Q: The target is Fc receptor-like protein 5 from Percomorphaceae, possibly a single domain of it.

Target sequence: MKATALRIRLLMKVLVVQLAQVQNSYCAQDNGAAFPRVLPNRLQFFEYEFISFNCEFGGSAEWRVMRTLQEITPTNISNWETSAGSGTINPAFSSDSGEYWCEDGDGHRSNALNISVTAGSVILESPVHVTDGDHVTLKCQKKKDSGHPIAEFYKDGLHIKTVYEGNMVISNVSASDEGLYKCYISGAGESPESWLTVRGET

Starting nanobody, numbered sequentially along the chain: EVQLVESGGGVVQPGGSLRLSCAASGFTFSSFNDYWYRQAAGIERELIATIYSNGNTFYVDSVKGRFTISRDNSENTMYLQMNSLRAEDTGLYYCARRVMDSEMKLYWGQGTLVTVSS

The predicted pose of the binder on its target:
């Protein structure tokens, strides 16, 4: 047996142990927990959009995209396709609203995304999560993007801002900015609610 | 039954002032967004001022600095103070109320006429 081959096997065993510790720590840590990568990078969608999810976290673990729908009754599932580390919705319907997460073969779970697919005319575009100190743009989008609508923004049921152009910027975001956000456009209606998660540095 | 009733409309000269009132009755919830809209002849009804449940206010540019929305919750009444009135302020003025519950339903008054004579 060559000494180089023994050294490589020892290093690979140490690497596997370190990856398991990182993965185990990652699943247990609130700050370090992963989310599925979603494209488009938002939580709210109109019906008939294409949505993709990715659970490829760069490790050796085989992650799968899992979901629990808000609706109990099984509906058209031919639009939901999964493969190694990925999943797609094409086209999206309001019945696809629910929780989406990553899960490996050992039962470790990522954080869940709350995905809303609306049959309505308004969505709130927000990032999946943000880091303390970032600048965050919330966009109130109506389905027919014409004109310059007046948009009202709400946090936890209370009005925070009204803008002409549909965008609200939160500068130097902090934990106090965490909450349940919604927007409204006169004549078009309201968005679904969406939780803004603010992650600390550590 | 819920009801919103506007009053205080009338005829005024350019540069004059009017105060509109909106009396609310029959509402069982306690958190509201309250609105003033106006409608000129042949034009769609437009938002002009808002007072939110937390007391924040919003004004469209055409009335900012001239109009003031306010609310007296103990009297179930909201107001629109209109100063420096212009001919283009002529129209029907409607109050509206959104109940800040799970339904978020919007209720309308019948309107009061404001005429600014040149």
């Amino acid at each position: 047996m060559k000494a180089t081959a023994l050294r490589i096997r020892l290093l690979m065993k140490v690497l596997v142990v370190q990856l398991a510790q990182v993965q185990n720590s990652y699943c247990a840590q609130d700050n370090g927990a992963a989310f599925p990568r979603v494209l488009p990078n938002r939580l709210q969608f109109f019906e008939y959009e294409f949505i993709s999810f990715n659970c490829e976290f760069g490790g050796s673990a085989e992650w799968r995209v899992m979901r629990t729908l808000q609706e109990i009754t099984p509906t058209n599932i031919s639009n939901w396709e999964t493969s190694a580390g990925s999943g797609t919705i094409n086209p999206a319907f309001s019945s696809d609203s629910g929780e989406y997460w990553c899960e490996d073969g050992d039962g470790h779970r990522s954080n869940a995304l709350n995905i809303s697919v609306t049959a309505g005319s308004v969505i709130l575009e927000s990032p999946v999560h943000v880091t303390d100190g970032d600048h965050v743009t919330l966009k109130c989008q109506k389905k027919k993007d014409s004109g310059h609508p007046i948009a009202e923004f709400y946090k936890d049921g209370l009005h925070i801002k009204t803008v002409y152009e549909g965008n609200m910027v939160i500068s130097n975001v902090s934990a106090s900015d965490e909450g349940l956000y919604k927007c409204y456009i006169s004549g078009a209606g309201e968005s679904p609610e969406s939780w803004l998660t603010v992650r600390g540095e550590t | 039954e819920v009801q919103l009733v506007e009053s205080g409309g009338g005829v005024v000269q350019p540069g004059g002032s009017l105060r509109l009132s909106c009396a609310a009755s029959g509402f069982t919830f306690s958190s509201f967004n309250d609105y003033w809209y106006r409608q000129a002849a042949g034009i769609e009804r437009e938002l002009i001022a808002t007072i939110y449940s937390n007391g924040n206010t919003f004004y469209v540019d055409s009335v900012k600095g001239r109009f003031t929305i306010s609310r007296d919750n103990s009297e179930n009444t909201m107001y629109l103070q209109m100063n420096s009135l212009r001919a283009e302020d002529t129209g029907l003025y409607y109050c509206a109320r959104r109940v800040m519950d799970s339904e978020m339903k919007l209720y309308w008054g019948q309107g009061t006429l404001v005429t600014v004579s040149s």

A: None of these binders has been made or tested, so every structure and effect on binding is a prediction.

Q: What does S53M, in the binder's CDR2, do?

A: It brings a large predicted loss. The binder's S53 only grazes L158 of the target, yet with methionine there the model finds no reliable way to dock the nanobody. A light contact need not mean spare room, and the longer side chain may not fit. The starting sequence remains the working design.

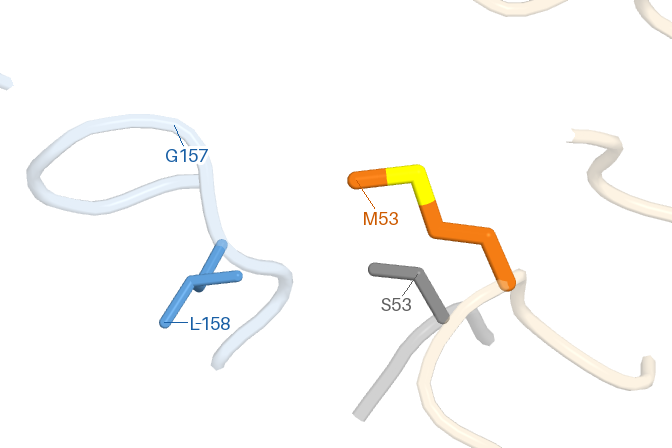
S53M is shown with the old side chain in gray, the new one in orange, and target residues G157 and L158 in blue. Throughout, dashed lines are the polar contacts of just the one model drawn; some don't hold up in repeat predictions, and the text doesn't count them.

Q: And its CDR2 neighbor, with Y52L?

A: Predicted binding is sharply reduced. The binder's Y52 hydrogen-bonds to target E152 and T162 while resting against E152, Y154 and H159. Leucine has neither the hydroxyl nor the flat ring, and the mutant cannot be placed with confidence. Either missing feature could matter, since this mutation removes them together.

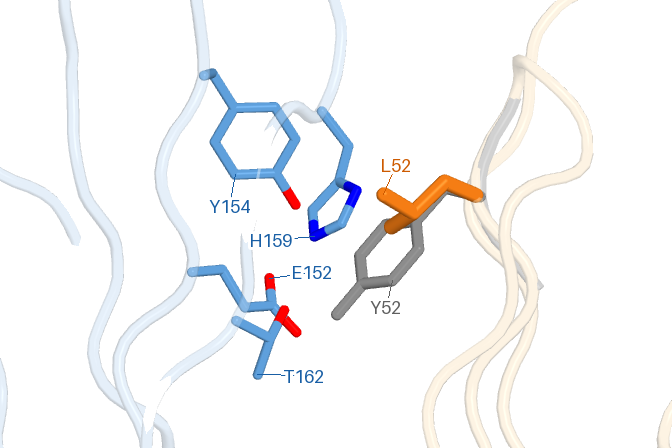
Y52L is laid onto the earlier design's pose, among target E152, Y154, H159 and T162.

Q: How does a mutant with F32Y in CDR1 and V99T in CDR3 fare?

A: It is more likely to bind, by the model, and becomes the working design. Each mutation puts a hydroxyl on a hydrophobic side chain while roughly keeping its shape. Neither position touches the target consistently, before or after, although the binder's M104 now lies against target E190. That suggests an indirect effect on the loops, and neither mutation can be credited alone.

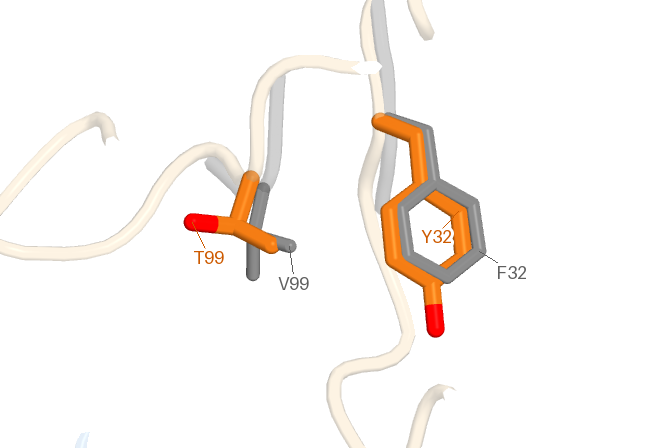
F32Y and V99T are shown with the old binder laid onto the new pose and no target residue near enough to draw.

Q: What about F29M in CDR1?

A: That is predicted to be neutral. Neither phenylalanine nor methionine makes a lasting contact with the target here, so exchanging one hydrophobic side chain for another seems to matter little. The working design keeps F29.

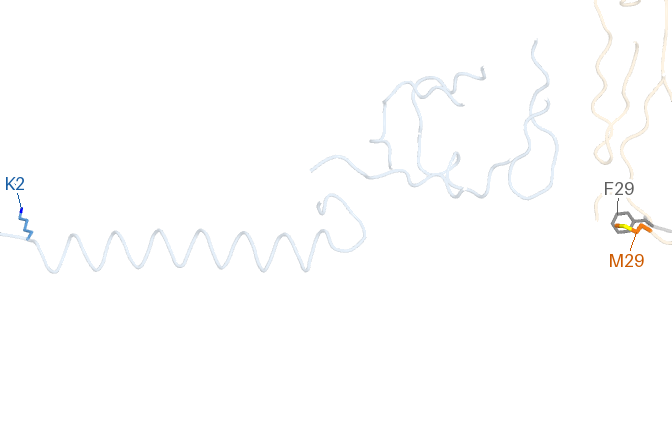
F29M is shown with target K2.

Q: Back in CDR2, what happens with N54T?

A: The mutation is predicted to be very harmful. The binder's N54 forms a hydrogen bond with the backbone of target H159, whereas the threonine mutant has no dependable bound arrangement. Threonine is polar too, but it is shorter and branches close to the main chain. It may fail to reach the same partner, or it may bend the loop differently.

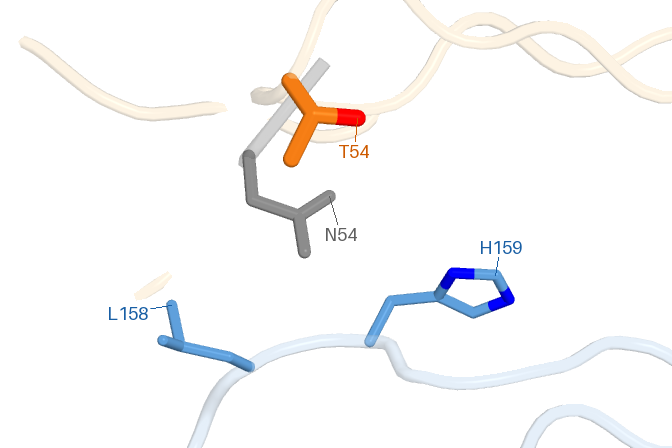
N54T appears beside target L158 and H159.

Q: Suppose CDR3 takes M100F and M104P together?

A: The pair gives a large predicted loss. In the working design, M100 leans on target Y154 and M104 on target E190, and with both replaced the model cannot settle on a complex. Phenylalanine is bulkier and stiffer than methionine, and proline restricts the backbone. Either could upset the loop, but this mutant does not separate them.

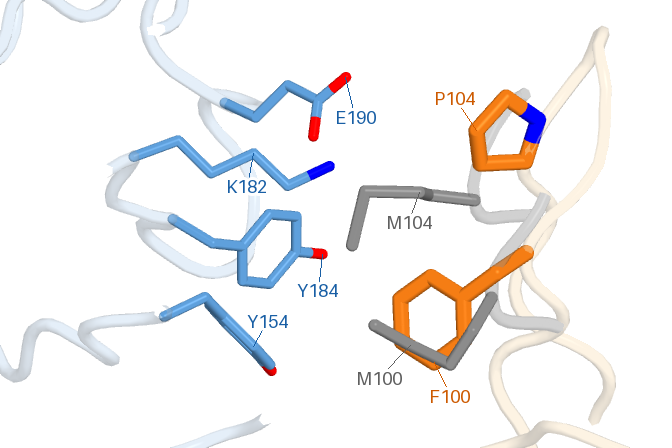
M100F and M104P are laid onto the earlier design's pose, with target Y154, K182, Y184 and E190.

Q: What comes of combining Y52F and S53D in CDR2?

A: This mutant is far less likely to bind, by the model, and its placement is uncertain. Phenylalanine keeps the ring that meets target E152 and H159 but lacks the hydroxyl that bonds to E152 and T162. Aspartate puts a negative charge where serine brushes the target's hydrophobic L158. Both are plausible costs, and their shares are unknown.

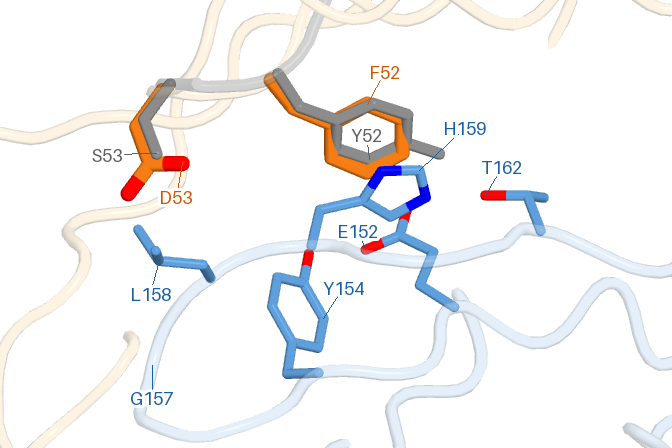
Y52F and S53D are shown with target E152, Y154, G157, L158, H159 and T162.

Q: And M100F by itself?

A: Predicted binding is greatly reduced. The methionine's contact with target Y154 gives way to a complex the model cannot define. An aromatic ring might seem a good partner for tyrosine, but this spot probably needs a slimmer, more flexible chain. M100F is enough to account for the earlier double mutant's result, which leaves the effect of M104P open.

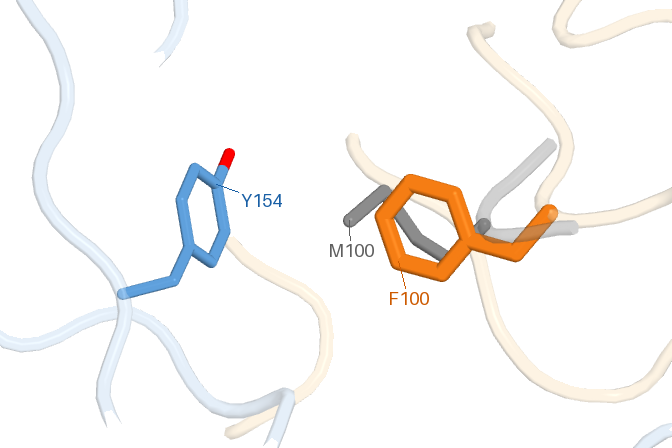
M100F is overlaid on the earlier design's pose next to target Y154.

Q: What is the effect of F58A in CDR2?

A: It is predicted to be strongly deleterious. The binder's F58 spreads across target I150, T162 and Y164, a patch of strand residues offering plenty of nonpolar surface. Alanine's methyl group could cover little of that, which may be why no convincing docked structure emerges.

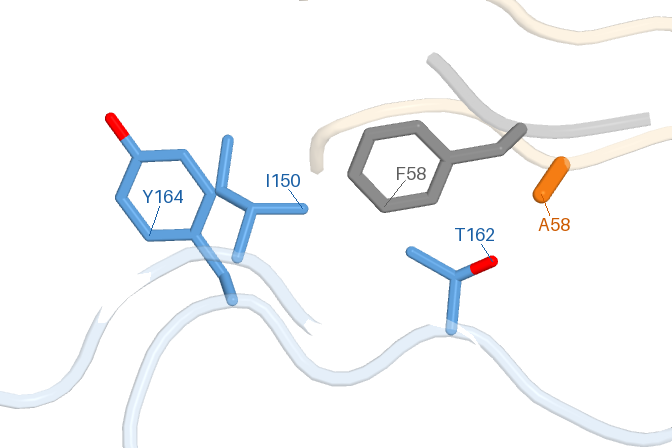
F58A is shown with target I150, T162 and Y164.

Q: How about alanine at position 52, Y52A?

A: That also brings a large predicted loss. Alanine can offer neither the tyrosine's hydrogen bonds to target E152 and T162 nor its broad contact with E152 and H159, and the nanobody has no clear position on the target. As with leucine, an aliphatic side chain seems a poor substitute here.

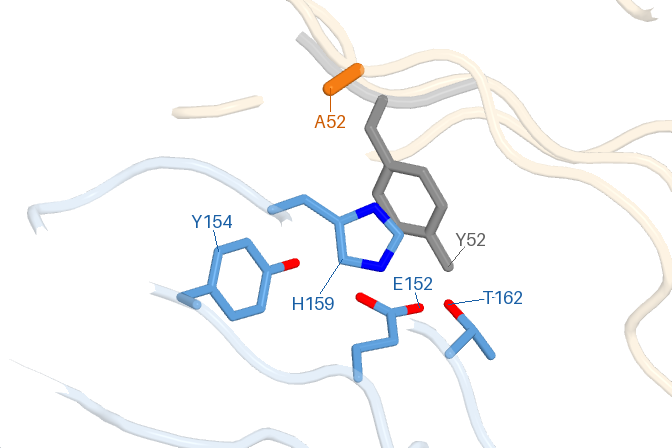
Y52A appears among target E152, Y154, H159 and T162.

Q: What does N33T do in CDR1?

A: By the model, it makes binding much less likely. The binder's N33 hydrogen-bonds to target Y154, and the mutant yields no trustworthy complex. Hydrogen bonds depend on distance and direction, so threonine's hydroxyl may be unable to stand in for the longer amide.

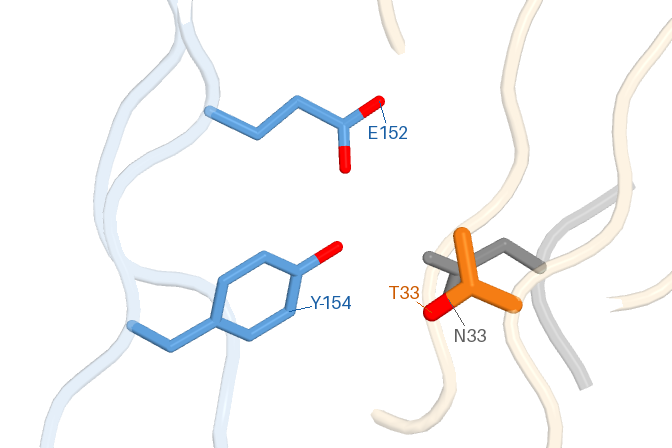
N33T is shown near target E152 and Y154.

Q: And L106E in CDR3?

A: Predicted binding is improved. Leucine has no persistent contact with the target, while glutamate forms a hydrogen bond with target Y184. A carboxylate is a good acceptor for a tyrosine hydroxyl, and this added bond is the likely reason. L106E joins F32Y and V99T in the working design.

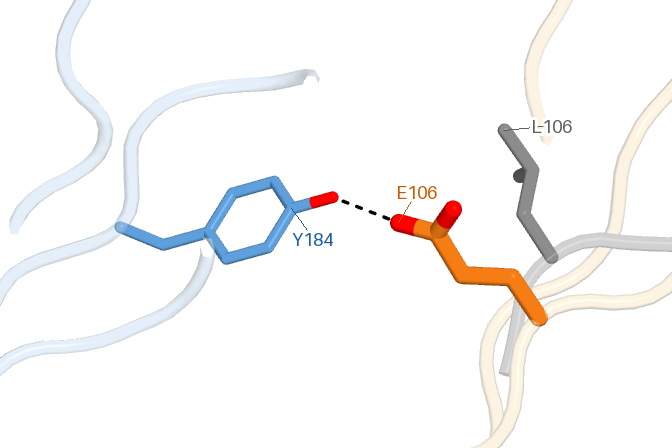
L106E is shown with target Y184.

Q: Returning to CDR2, how does F58L compare?

A: It is predicted to be very harmful. Phenylalanine still covers target I150, T162 and Y164 in the working design, but with leucine the model loses confidence in the docking. Taken with F58A, this suggests that hydrophobicity alone is insufficient and that the patch suits a wide, flat ring.

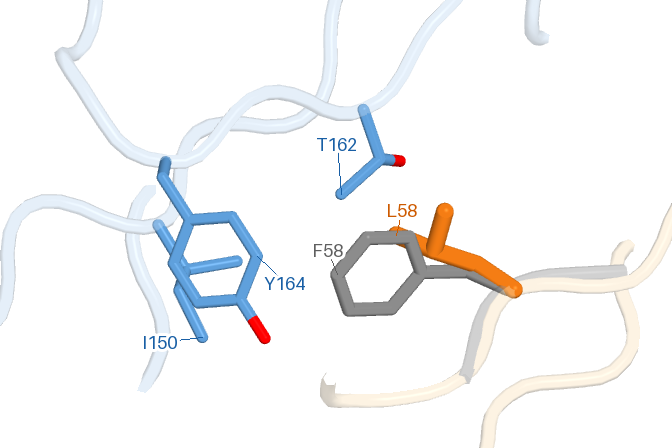
F58L is laid onto the earlier design's pose beside target I150, T162 and Y164.

Q: What happens with Y35D in CDR1?

A: It gives a predicted gain and is carried into the working design. The contacts do not explain why. The binder's Y35 hydrogen-bonds to target E152, whereas aspartate sets a negative charge near that same glutamate, which is normally unfavorable. The binder also loses the hydrogen bond from R98 to target Y154 and the contact of M104 with target E190.

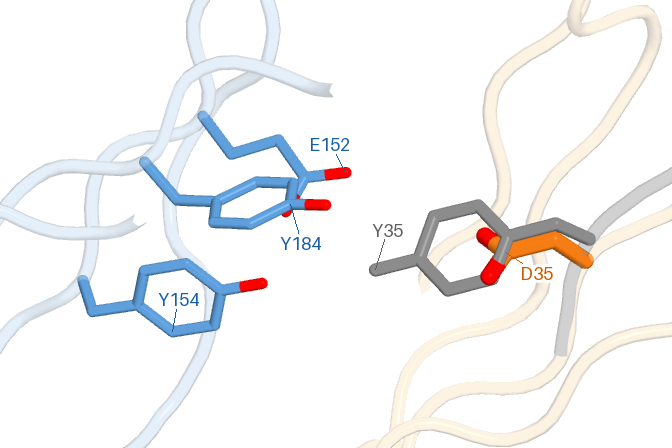
Y35D appears with target E152, Y154 and Y184.

Q: On that background, what do Y52F and F58A do together in CDR2?

A: Predicted binding is reduced, so neither is kept. F52 still sits against target E152, Y154 and H159, but the hydrogen bonds to E152 and T162 are gone. A58 touches only T162, giving up I150 and Y164. Meanwhile, the backbone hydrogen bond to target Y164 shifts from the binder's D61 to its Y59.

Either mutation could contribute to the drop. This mutant does retain a defined complex, unlike F58A alone earlier, so the present background may be more tolerant.

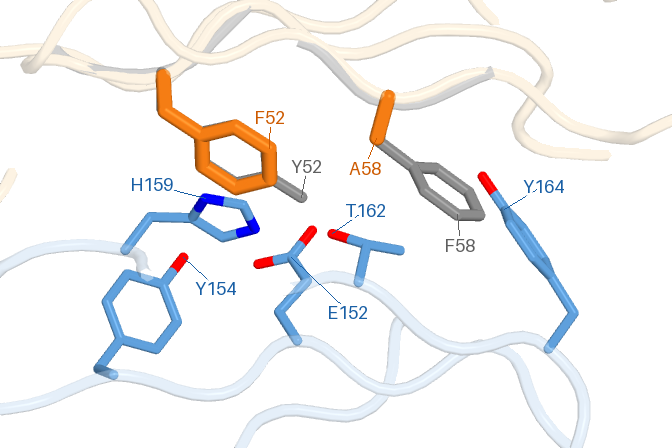
Y52F and F58A are shown with the old binder laid onto the new pose, among target E152, Y154, H159, T162 and Y164.

Q: What about R98F in CDR3?

A: The result is a large predicted loss. In the working design, R98 forms a salt bridge with target E152 and lies along target Y184. Phenylalanine might in principle meet the tyrosine, but it cannot pair with the glutamate, and no reliable complex is found. The positive charge may be especially useful with the binder's D35 also close to E152.

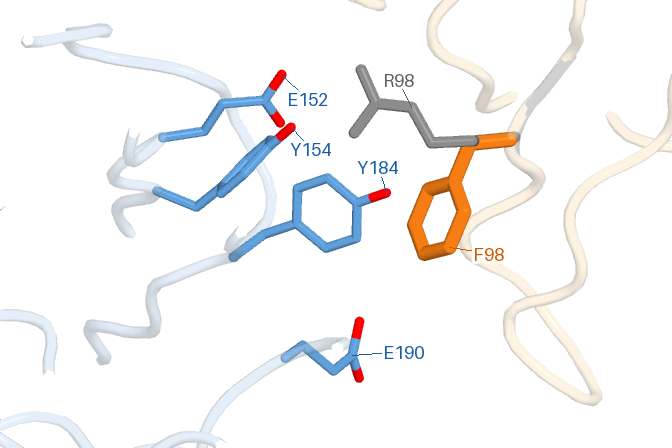
R98F is overlaid on the earlier design's pose, with target E152, Y154, Y184 and E190.

Q: Which design ranks highest overall?

A: It is the working design with F32Y, Y35D, V99T and L106E. Its predicted binding is greatly improved over the start, though the model is only moderately confident of the interface.

Its sequence is: EVQLVESGGGVVQPGGSLRLSCAASGFTFSSYNDDWYRQAAGIERELIATIYSNGNTFYVDSVKGRFTISRDNSENTMYLQMNSLRAEDTGLYYCARRTMDSEMKEYWGQGTLVTVSS

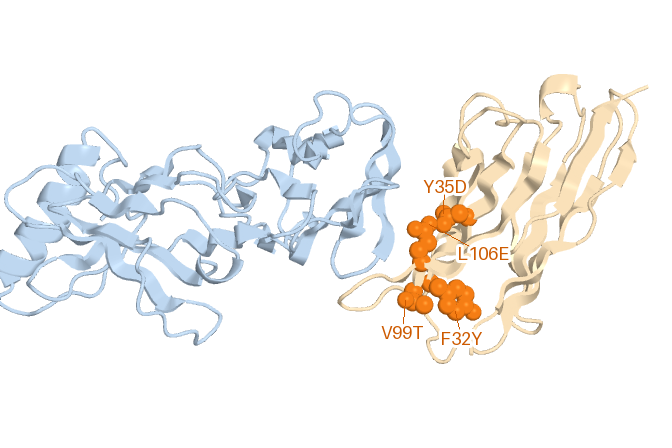
The whole complex is shown with the target in pale blue, the binder in pale orange, and the side chains that differ from the start as orange spheres.

Q: So what does this target want from a binder?

A: The predictions favor aromatic rings and well-placed polar groups against the target's strands. In the binder's CDR2, that means tyrosine at 52, with its ring against target E152, Y154 and H159 and its hydrogen bonds to E152 and T162, and phenylalanine at 58 over target I150, T162 and Y164. Asparagine is favored at binder positions 33 and 54, bonding to target Y154 and the H159 backbone respectively. In CDR3, the model prefers arginine at 98 to pair with target E152, methionine over phenylalanine at 100, and glutamate at 106 to bond with target Y184.

Other modelled contacts join binder Y37 to target S186, N56 to H159, D61 to Y164 and M104 to Y184, though no mutant isolates their worth. The predictions also favor binder D35, and Y32 with T99 as a pair, for reasons the contacts leave unclear.

They disfavor trading the binder's rings at 52 or 58 for leucine or alanine, replacing N33 or N54 with threonine, enlarging S53 to methionine, and putting phenylalanine at 98 or 100.